The surface this binder covers is largely nonpolar: a helical patch rich in valine, alanine and leucine, and a long tail where prolines and valines lead into a pair of phenylalanines. It belongs to a SWIM-type domain-containing protein from Micromonosporaceae, and we approach it with a 63-residue minibinder whose strands and helix both make contact.

Here is the target: MTWWSKRWPRALEALGLSYPDNRLVRARALIRGGAVDDLLVSPGEITAWVDYPRKTFGVSLRVPVLDEAAWAAESGRIAARVGSLAALLDDRLPEDMLSLFPGEGELAVECPCGRGLCVHVVVVHLAFADLFEEDPFLLPLLRGRGREELLAGVRAAMPPVPEAGPPVGVAVGDVDVAGFFDGDREGLSAW

And here is the starting binder: MARLYAKKEDNFLAFIVEAESEEEVDRIVDELIEYAKERGELYLTRYKEGGREVALLIVRLRQ

The two are predicted to dock like this:
């Protein structure tokens, strides 16, 4: 289980769920039993239908989307670290993106059953965690940027390429690339 | 003409290749891959910036 999928359930603690809780056990059983349908992630919202116990409930989880300035800051942090760039290119969530997880007071839940933090809400929250394990880009999407928009913003935040980089129009062997791979700290232009 | 830029950070090597054409970028990237393929996992993306073609190649070095 990935670190980001393990992290996601903490938002339920901010809403008053403590561990252990019977709603967690029931929610897991309901997910395995196919009670969740049409789970949809969009900017600011997770929605799904939960069929339990005798009726289907339309559940909504809402979080604020990030504005342009907040996304620029996030993109800049990611672009500044090669490991974070590599994680995104490997379809993994970089730890820099911990800031995207809903903070205290950011997660708003709605269910027609009227019970607040009901089993239906817990079901949808945990069903999202299952999808999120397989697709870490669901969290950026929830906060306002799908995968392609996120990657474009990160690329735009990368430092400008220096004018005076080594020319490689003939062959890579004209540049000491092999030395660089073997741990020598020569001679290629930094970005 | 093409340009090659590089950076080492932790267990990662990163290369940026920029040129006017995709073919020139791809040729250089293919040569870089020859050096990199036995050293670790490779991640590659291509994009345009300022009218030039760019490739970013990252190598996560094996221990």
């Amino acid at each position: 289980m990935t670190w980001w999928s393990k992290r996601w359930p903490r938002a339920l603690e901010a809403l008053g769920l403590s561990y252990p809780d019977n709603r967690l056990v029931r929610a897991r059983a309901l997910i395995r039993g196919g009670a969740v349908d049409d789970l949809l992630v969009s900017p600011g919202e997770i929605t799904a239908w939960v069929d339990y116990p005798r009726k289907t409930f339309g559940v909504s989880l809402r979080v604020p989307v990030l504005d342009e300035a907040a996304w620029a800051a996030e993109s800049g942090r990611i672009a500044a670290r090669v490991g974070s760039l590599a994680a995104l290119l490997d379809d993994r969530l970089p730890e820099d993106m911990l800031s995207l997880f809903p903070g205290e007071g950011e997660l708003a839940v709605e269910c027609p059953c009227g019970r607040g933090l009901c089993v239906h809400v817990v079901v949808v929250h945990l069903a999202f965690a299952d999808l999120f394990e397989e697709d870490p880009f669901l969290l950026p999407l929830l906060r306002g940027r799908g995968r392609e928009e996120l990657l474009a913003g990160v690329r735009a935040a990368m430092p400008p390429v220096p004018e005076a980089g080594p020319p490689v129009g003939v062959a890579v062997g004209d540049v000491d690339v092999a030395g660089f791979f073997d741990g020598d700290r020569e001679g290629l232009s930094a970005w | 003409m093409a340009r090659l830029y590089a950076k080492k950070e932790d267990n990662f090597l990163a290369f940026i290749v920029e040129a006017e054409s995709e073919e020139e970028v791809d040729r250089i990237v293919d040569e870089l891959i020859e050096y990199a393929k036995e050293r670790g996992e490779l991640y590659l993306t291509r994009y345009k910036e300022g009218g030039r073609e760019v490739a970013l190649l990252i190598v996560r070095l094996r221990q």

Every structure and every effect on binding here comes from computation, not experiment. Changes are always in the binder, and each mutant is built on the best design so far, which we call the baseline.

We begin with E18F, and predicted binding comes out about equal to the baseline. The glutamate, on the second strand, rests against target V161, and so does the phenylalanine. Binder R3 picks up target P167, but an aromatic ring here brings no evident benefit, so we keep E18.

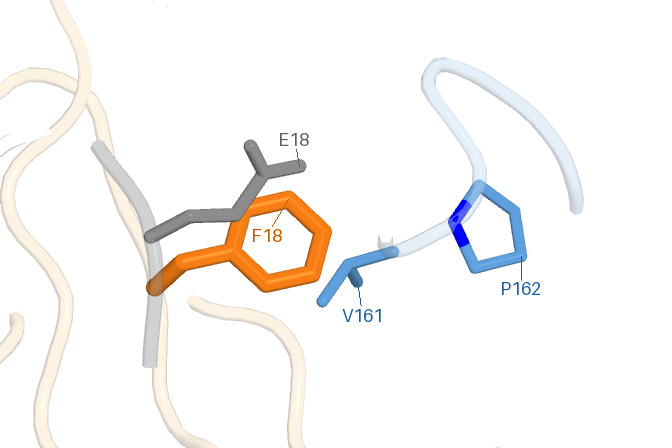
E18F beside target V161 and P162, with the old side chain gray, the new one orange and target residues blue. In every panel, a dashed line is a polar contact in that particular model; a bond that most other predictions lack is treated as absent in the text.

We check A6V/L56F in silico, and it looks like a major downgrade. On the first strand, V6 still meets target F180 and L188, but the backbone hydrogen bond that A6 makes with target S189 disappears. On the fourth, F56 adds target L85 to the existing contact with M158. Both side chains grow, so crowding is plausible, though we cannot say which is responsible. Neither is kept.

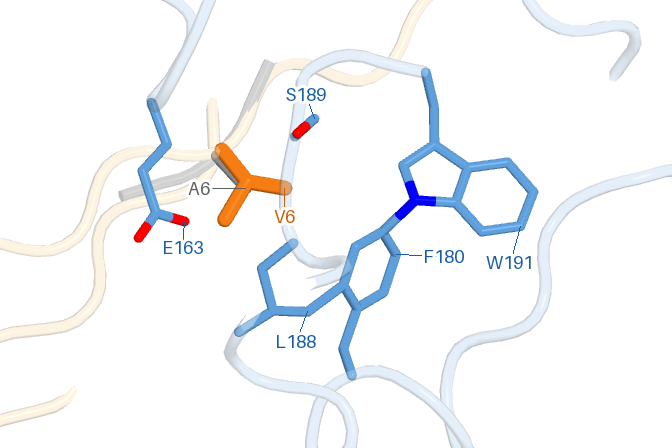
A6V with target E163, F180, L188, S189 and W191.

Following K7V, the binder is expected to hold the target far less tightly. The first-strand lysine lies against target V82 and W191, whereas valine loses W191 and only grazes its surroundings. Binder A6 also switches its backbone hydrogen bond from target S189 to L188. Lysine offers a long hydrocarbon stem beneath its charge, and a short, branched residue probably cannot replace that reach. K7 stays.

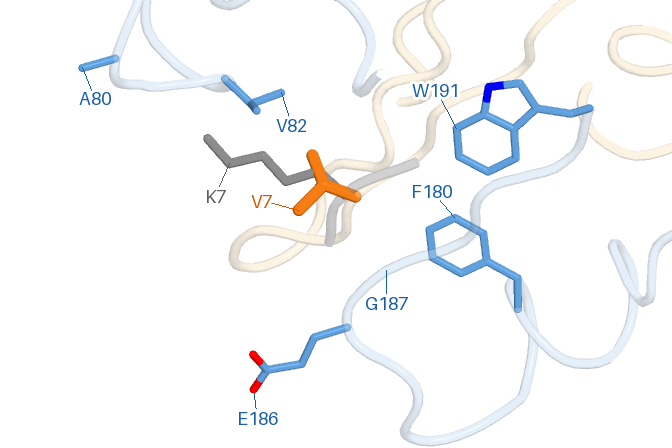
K7V among target A80, V82, F180, E186, G187 and W191.

Given E49Q, predicted binding rises. This third-strand glutamate has no stable partner, while glutamine brushes target R155, M158, P159 and P160. Elsewhere, binder R39 gains a hydrogen bond to the backbone of target F181. A neutral amide may be easier than a charge to place beside this mostly nonpolar stretch, although the contacts are faint. E49Q joins the baseline.

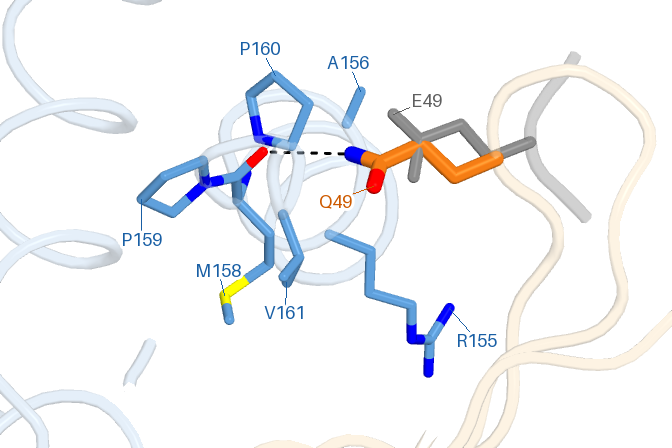
E49Q near target R155, A156 and M158 through V161.

For the L4M mutant, computed affinity stays level. Leucine, on the first strand, sits against target L188, and methionine finds target V168 instead. One hydrophobic contact seems simply to replace another, so the baseline is unchanged.

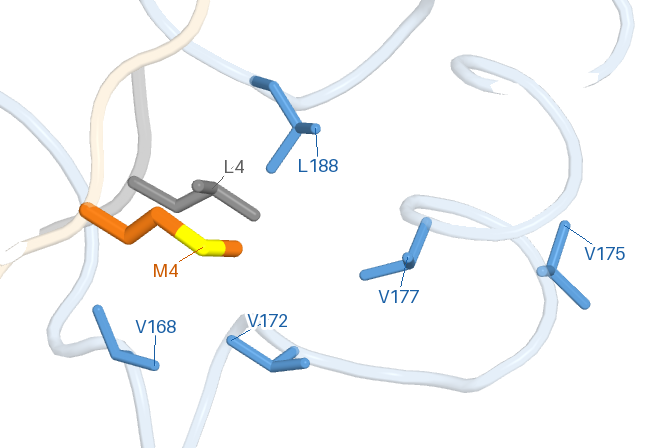
L4M with target V168, V172, V175, V177 and L188.

With K7L/I58V, predicted binding comes out far weaker than the baseline. Beforehand, K7 and the fourth-strand I58 both touch target V82, with K7 also reaching W191 and I58 covering L85 and A86. The mutant cannot be placed reliably on the target, so we have no new contacts to interpret. Shortening two supports of one patch may be too much, and we discard the pair.

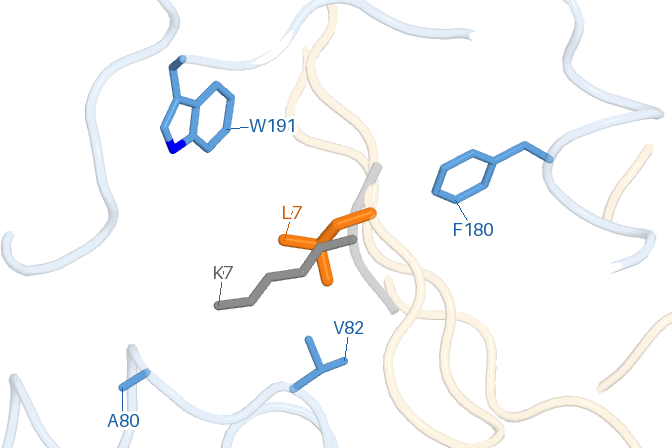
The K7L site, with target A80, V82, F180 and W191.

Checked in silico, I58V on its own looks like a downgrade. Isoleucine fits against target V82, L85 and A86, while valine, one carbon smaller, only skims V82, A86 and L89. Binder R39 also loses its hydrogen bond to target F181. The helical patch apparently needs the extra carbon, so I58 remains. The drop is milder than for the pair, suggesting that K7L does harm too.

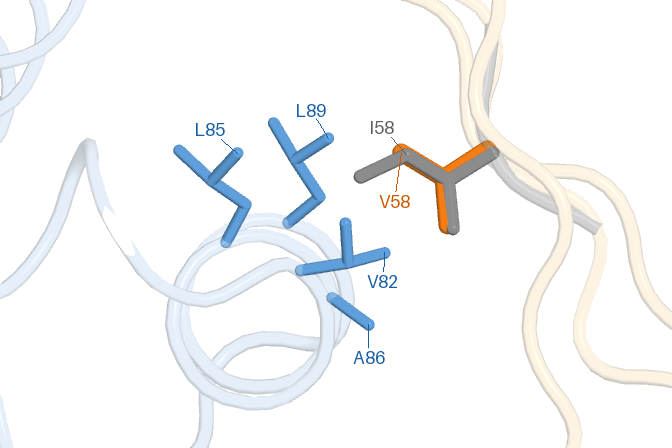
I58V facing target V82, L85, A86 and L89.

Following L56V, the binder is predicted to grip the target more tightly. Leucine leans on target M158, whereas valine makes only glancing contact with L85 and M158, and the hydrogen bond from binder R39 is lost here too. The contacts do not explain the gain. Perhaps valine, which favors strands, steadies the sheet or eases crowding. We carry L56V forward alongside E49Q.

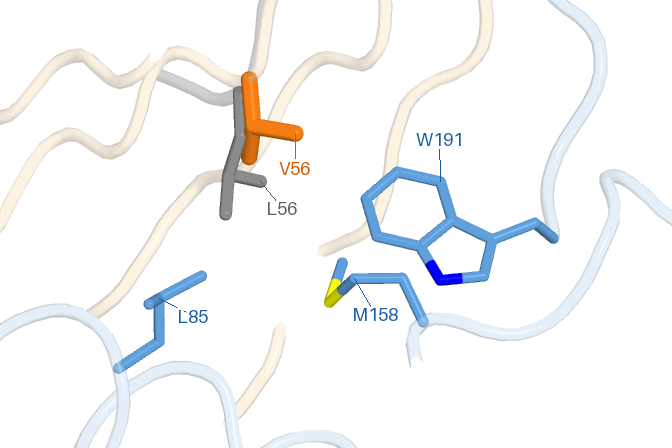
L56V with target L85, M158 and W191.

Modelled binding, given Q49S, stays level. In the current baseline the glutamine just touches target R155 and A156, and serine makes no lasting contact. Since either neutral residue will do, the earlier gain may owe more to removing glutamate than to anything glutamine supplies. We keep Q49.

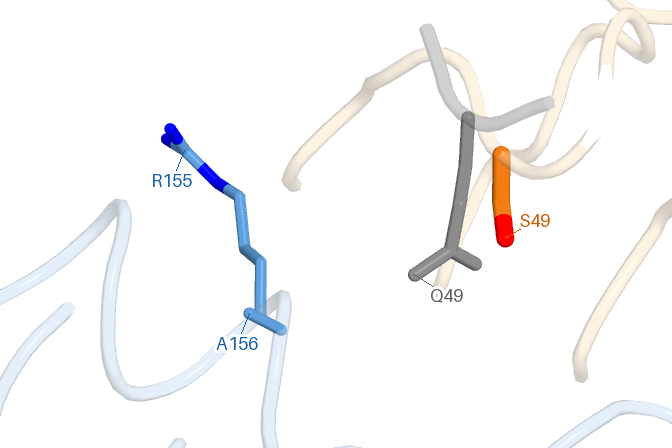
Q49S near target R155 and A156.

For the R3F/K7M mutant, predicted affinity falls sharply. On the first strand, R3 hardly reaches target P167, while F3 settles on target V161. Methionine at position 7 keeps target V82 but loses W191, and the backbone hydrogen bond from binder A6 to target S189 goes as well. We cannot separate the two changes, but every mutant so far that replaces K7 fares badly, so length alone may not substitute for lysine. Both are dropped.

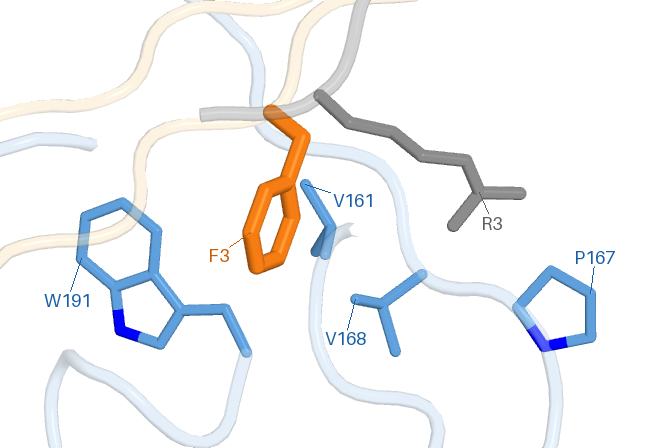
R3F with target V161, P167, V168 and W191.

With L4M/R39L, computed binding comes out stronger than the baseline. The binder shifts on the target, and position 4 leaves target L188 for V175 and F180. On the binder's helix, R39 only grazes target D182, and its replacement lightly touches F181 and R185. Binder R3 now hydrogen bonds to the backbone of target V161, and binder Y5 trades target V161 and S189 for P166.

Notice that the bond from binder A6 to target S189 is lost again, so it is dispensable in this pose. Leucine may suit the neighborhood of target F181 better than arginine, but R39L is untested alone, and L4M makes no predicted difference on an earlier baseline. The credit goes to the pair, and both are carried forward.

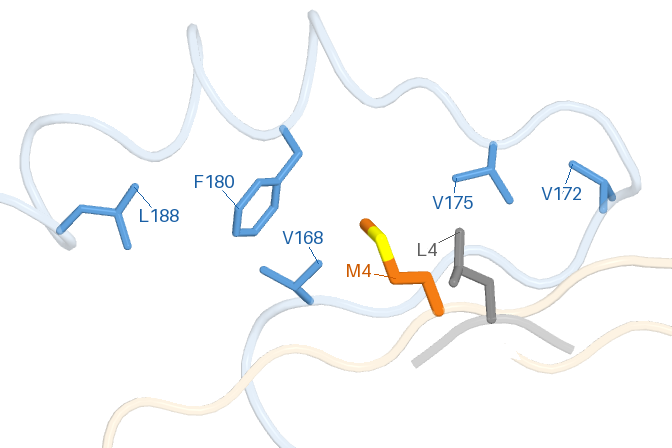
L4M with target V168, V172, V175, F180 and L188.

We check A14S in silico, and it looks like a wash. Alanine and serine both sit against target V82 from the second strand. The added hydroxyl seems small enough to fit but finds no hydrogen bond across the interface, so we stay with alanine.

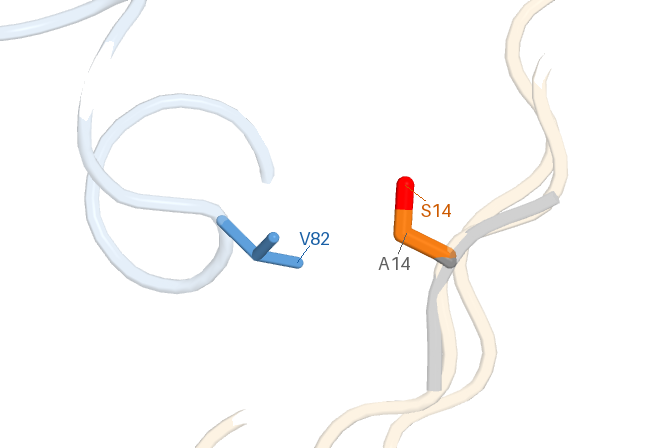
A14S beside target V82.

Following A2S/L13V, the binder is expected to hold the target about as tightly as the baseline does. Near the binder's N-terminus, serine turns a faint contact into a hydrogen bond with the backbone of target V175. On the second strand, valine gives up leucine's contact with target W191. Binder K8 also loses W191, and binder R60 loses its salt bridge to target D90. Gains and losses may cancel, or all may be minor. Neither change is adopted.

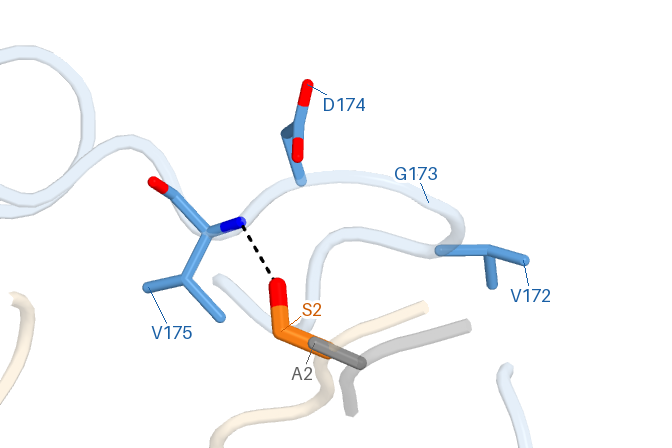
A2S near target V172, G173, D174 and V175.

Given E9S/Y47L, predicted binding drops steeply. In the baseline, E9 on the first strand lies against target V82 and hydrogen bonds to its backbone, while Y47 on the third rests on target R155 and M158. The mutant yields no trustworthy binding pose. Serine lacks glutamate's reach and leucine lacks tyrosine's broad ring, so either loss could matter. We retain both original residues.

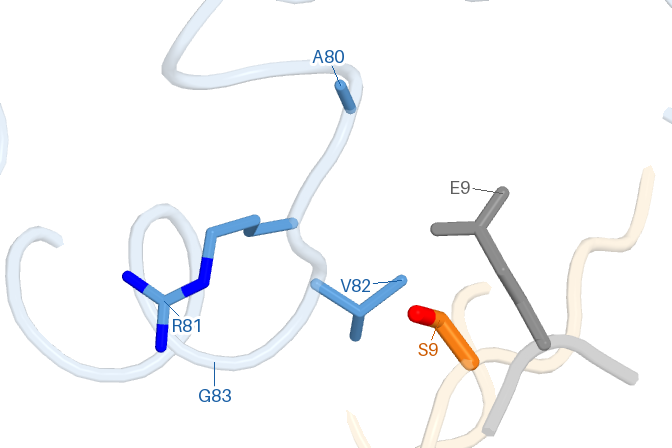
The E9S site, with target A80, R81, V82 and G83.

For the E24D mutant, modelled affinity stays level. Neither acid makes a steady contact from this spot on the binder's helix. Shortening an unengaged side chain while preserving its charge understandably does little, and the baseline stands.

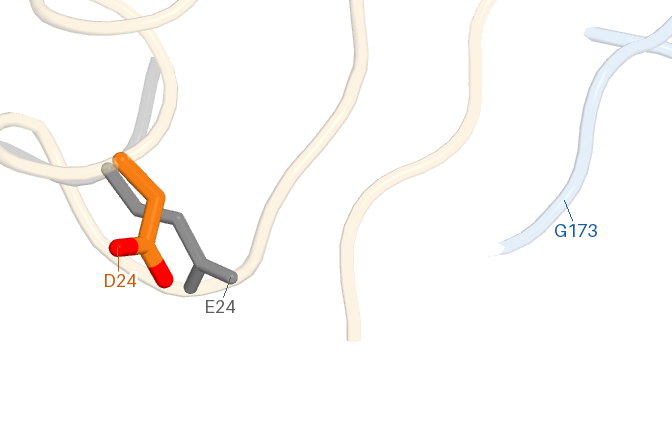
E24D near target G173.

With F15V, predicted binding comes out weaker than the baseline. The second-strand phenylalanine meets both target F180 and F181, while valine holds only F180. Binder L39 moves onto target F181 and binder E24 reaches target V172, but binder R3, K8 and R60 each lose an interaction. The large ring probably fills this aromatic patch in a way valine cannot, so F15 stays.

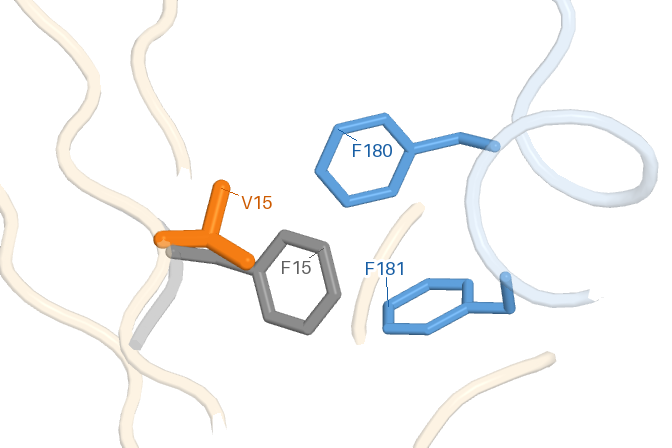
F15V against target F180 and F181.

The best design overall is therefore the one carrying L4M/R39L/E49Q/L56V. It has a confidently modelled interface and is predicted to bind far better than the start.

Here is its sequence: MARMYAKKEDNFLAFIVEAESEEEVDRIVDELIEYAKELGELYLTRYKQGGREVAVLIVRLRQ

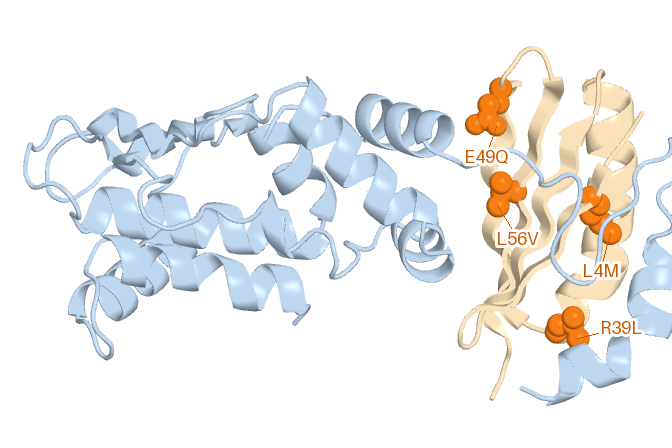
The final complex, with the target pale blue, the binder pale orange and side chains that differ from the start as orange spheres.

So what does this target want? The predictions favor close nonpolar coverage of two areas. On the helical patch of target V82, L85 and A86, they favor the full bulk of isoleucine at binder position 58 and the long lysine at 7, with binder F12 alongside. Around target V175, V177, F180 and F181, they favor an aromatic ring at binder position 15, accompanied in the best model by M4, L32 and Y35, with L39 nearby.

At the margins, they favor a neutral residue at binder position 49 and a compact valine at 56. Binder E9, which bonds to the backbone of target V82, and Y47, which lies on target R155 and M158, are worth preserving, though they are tested only together. Binder positions 14, 18 and 24 tolerate the replacements tried.

The changes to avoid, by these predictions, are replacing K7 with an aliphatic residue or methionine, trimming I58 or F15, and enlarging positions 6 and 56 together. Added hydrophobicity alone does not reliably help, and each side chain seems to need the size and reach that fit its own part of the surface.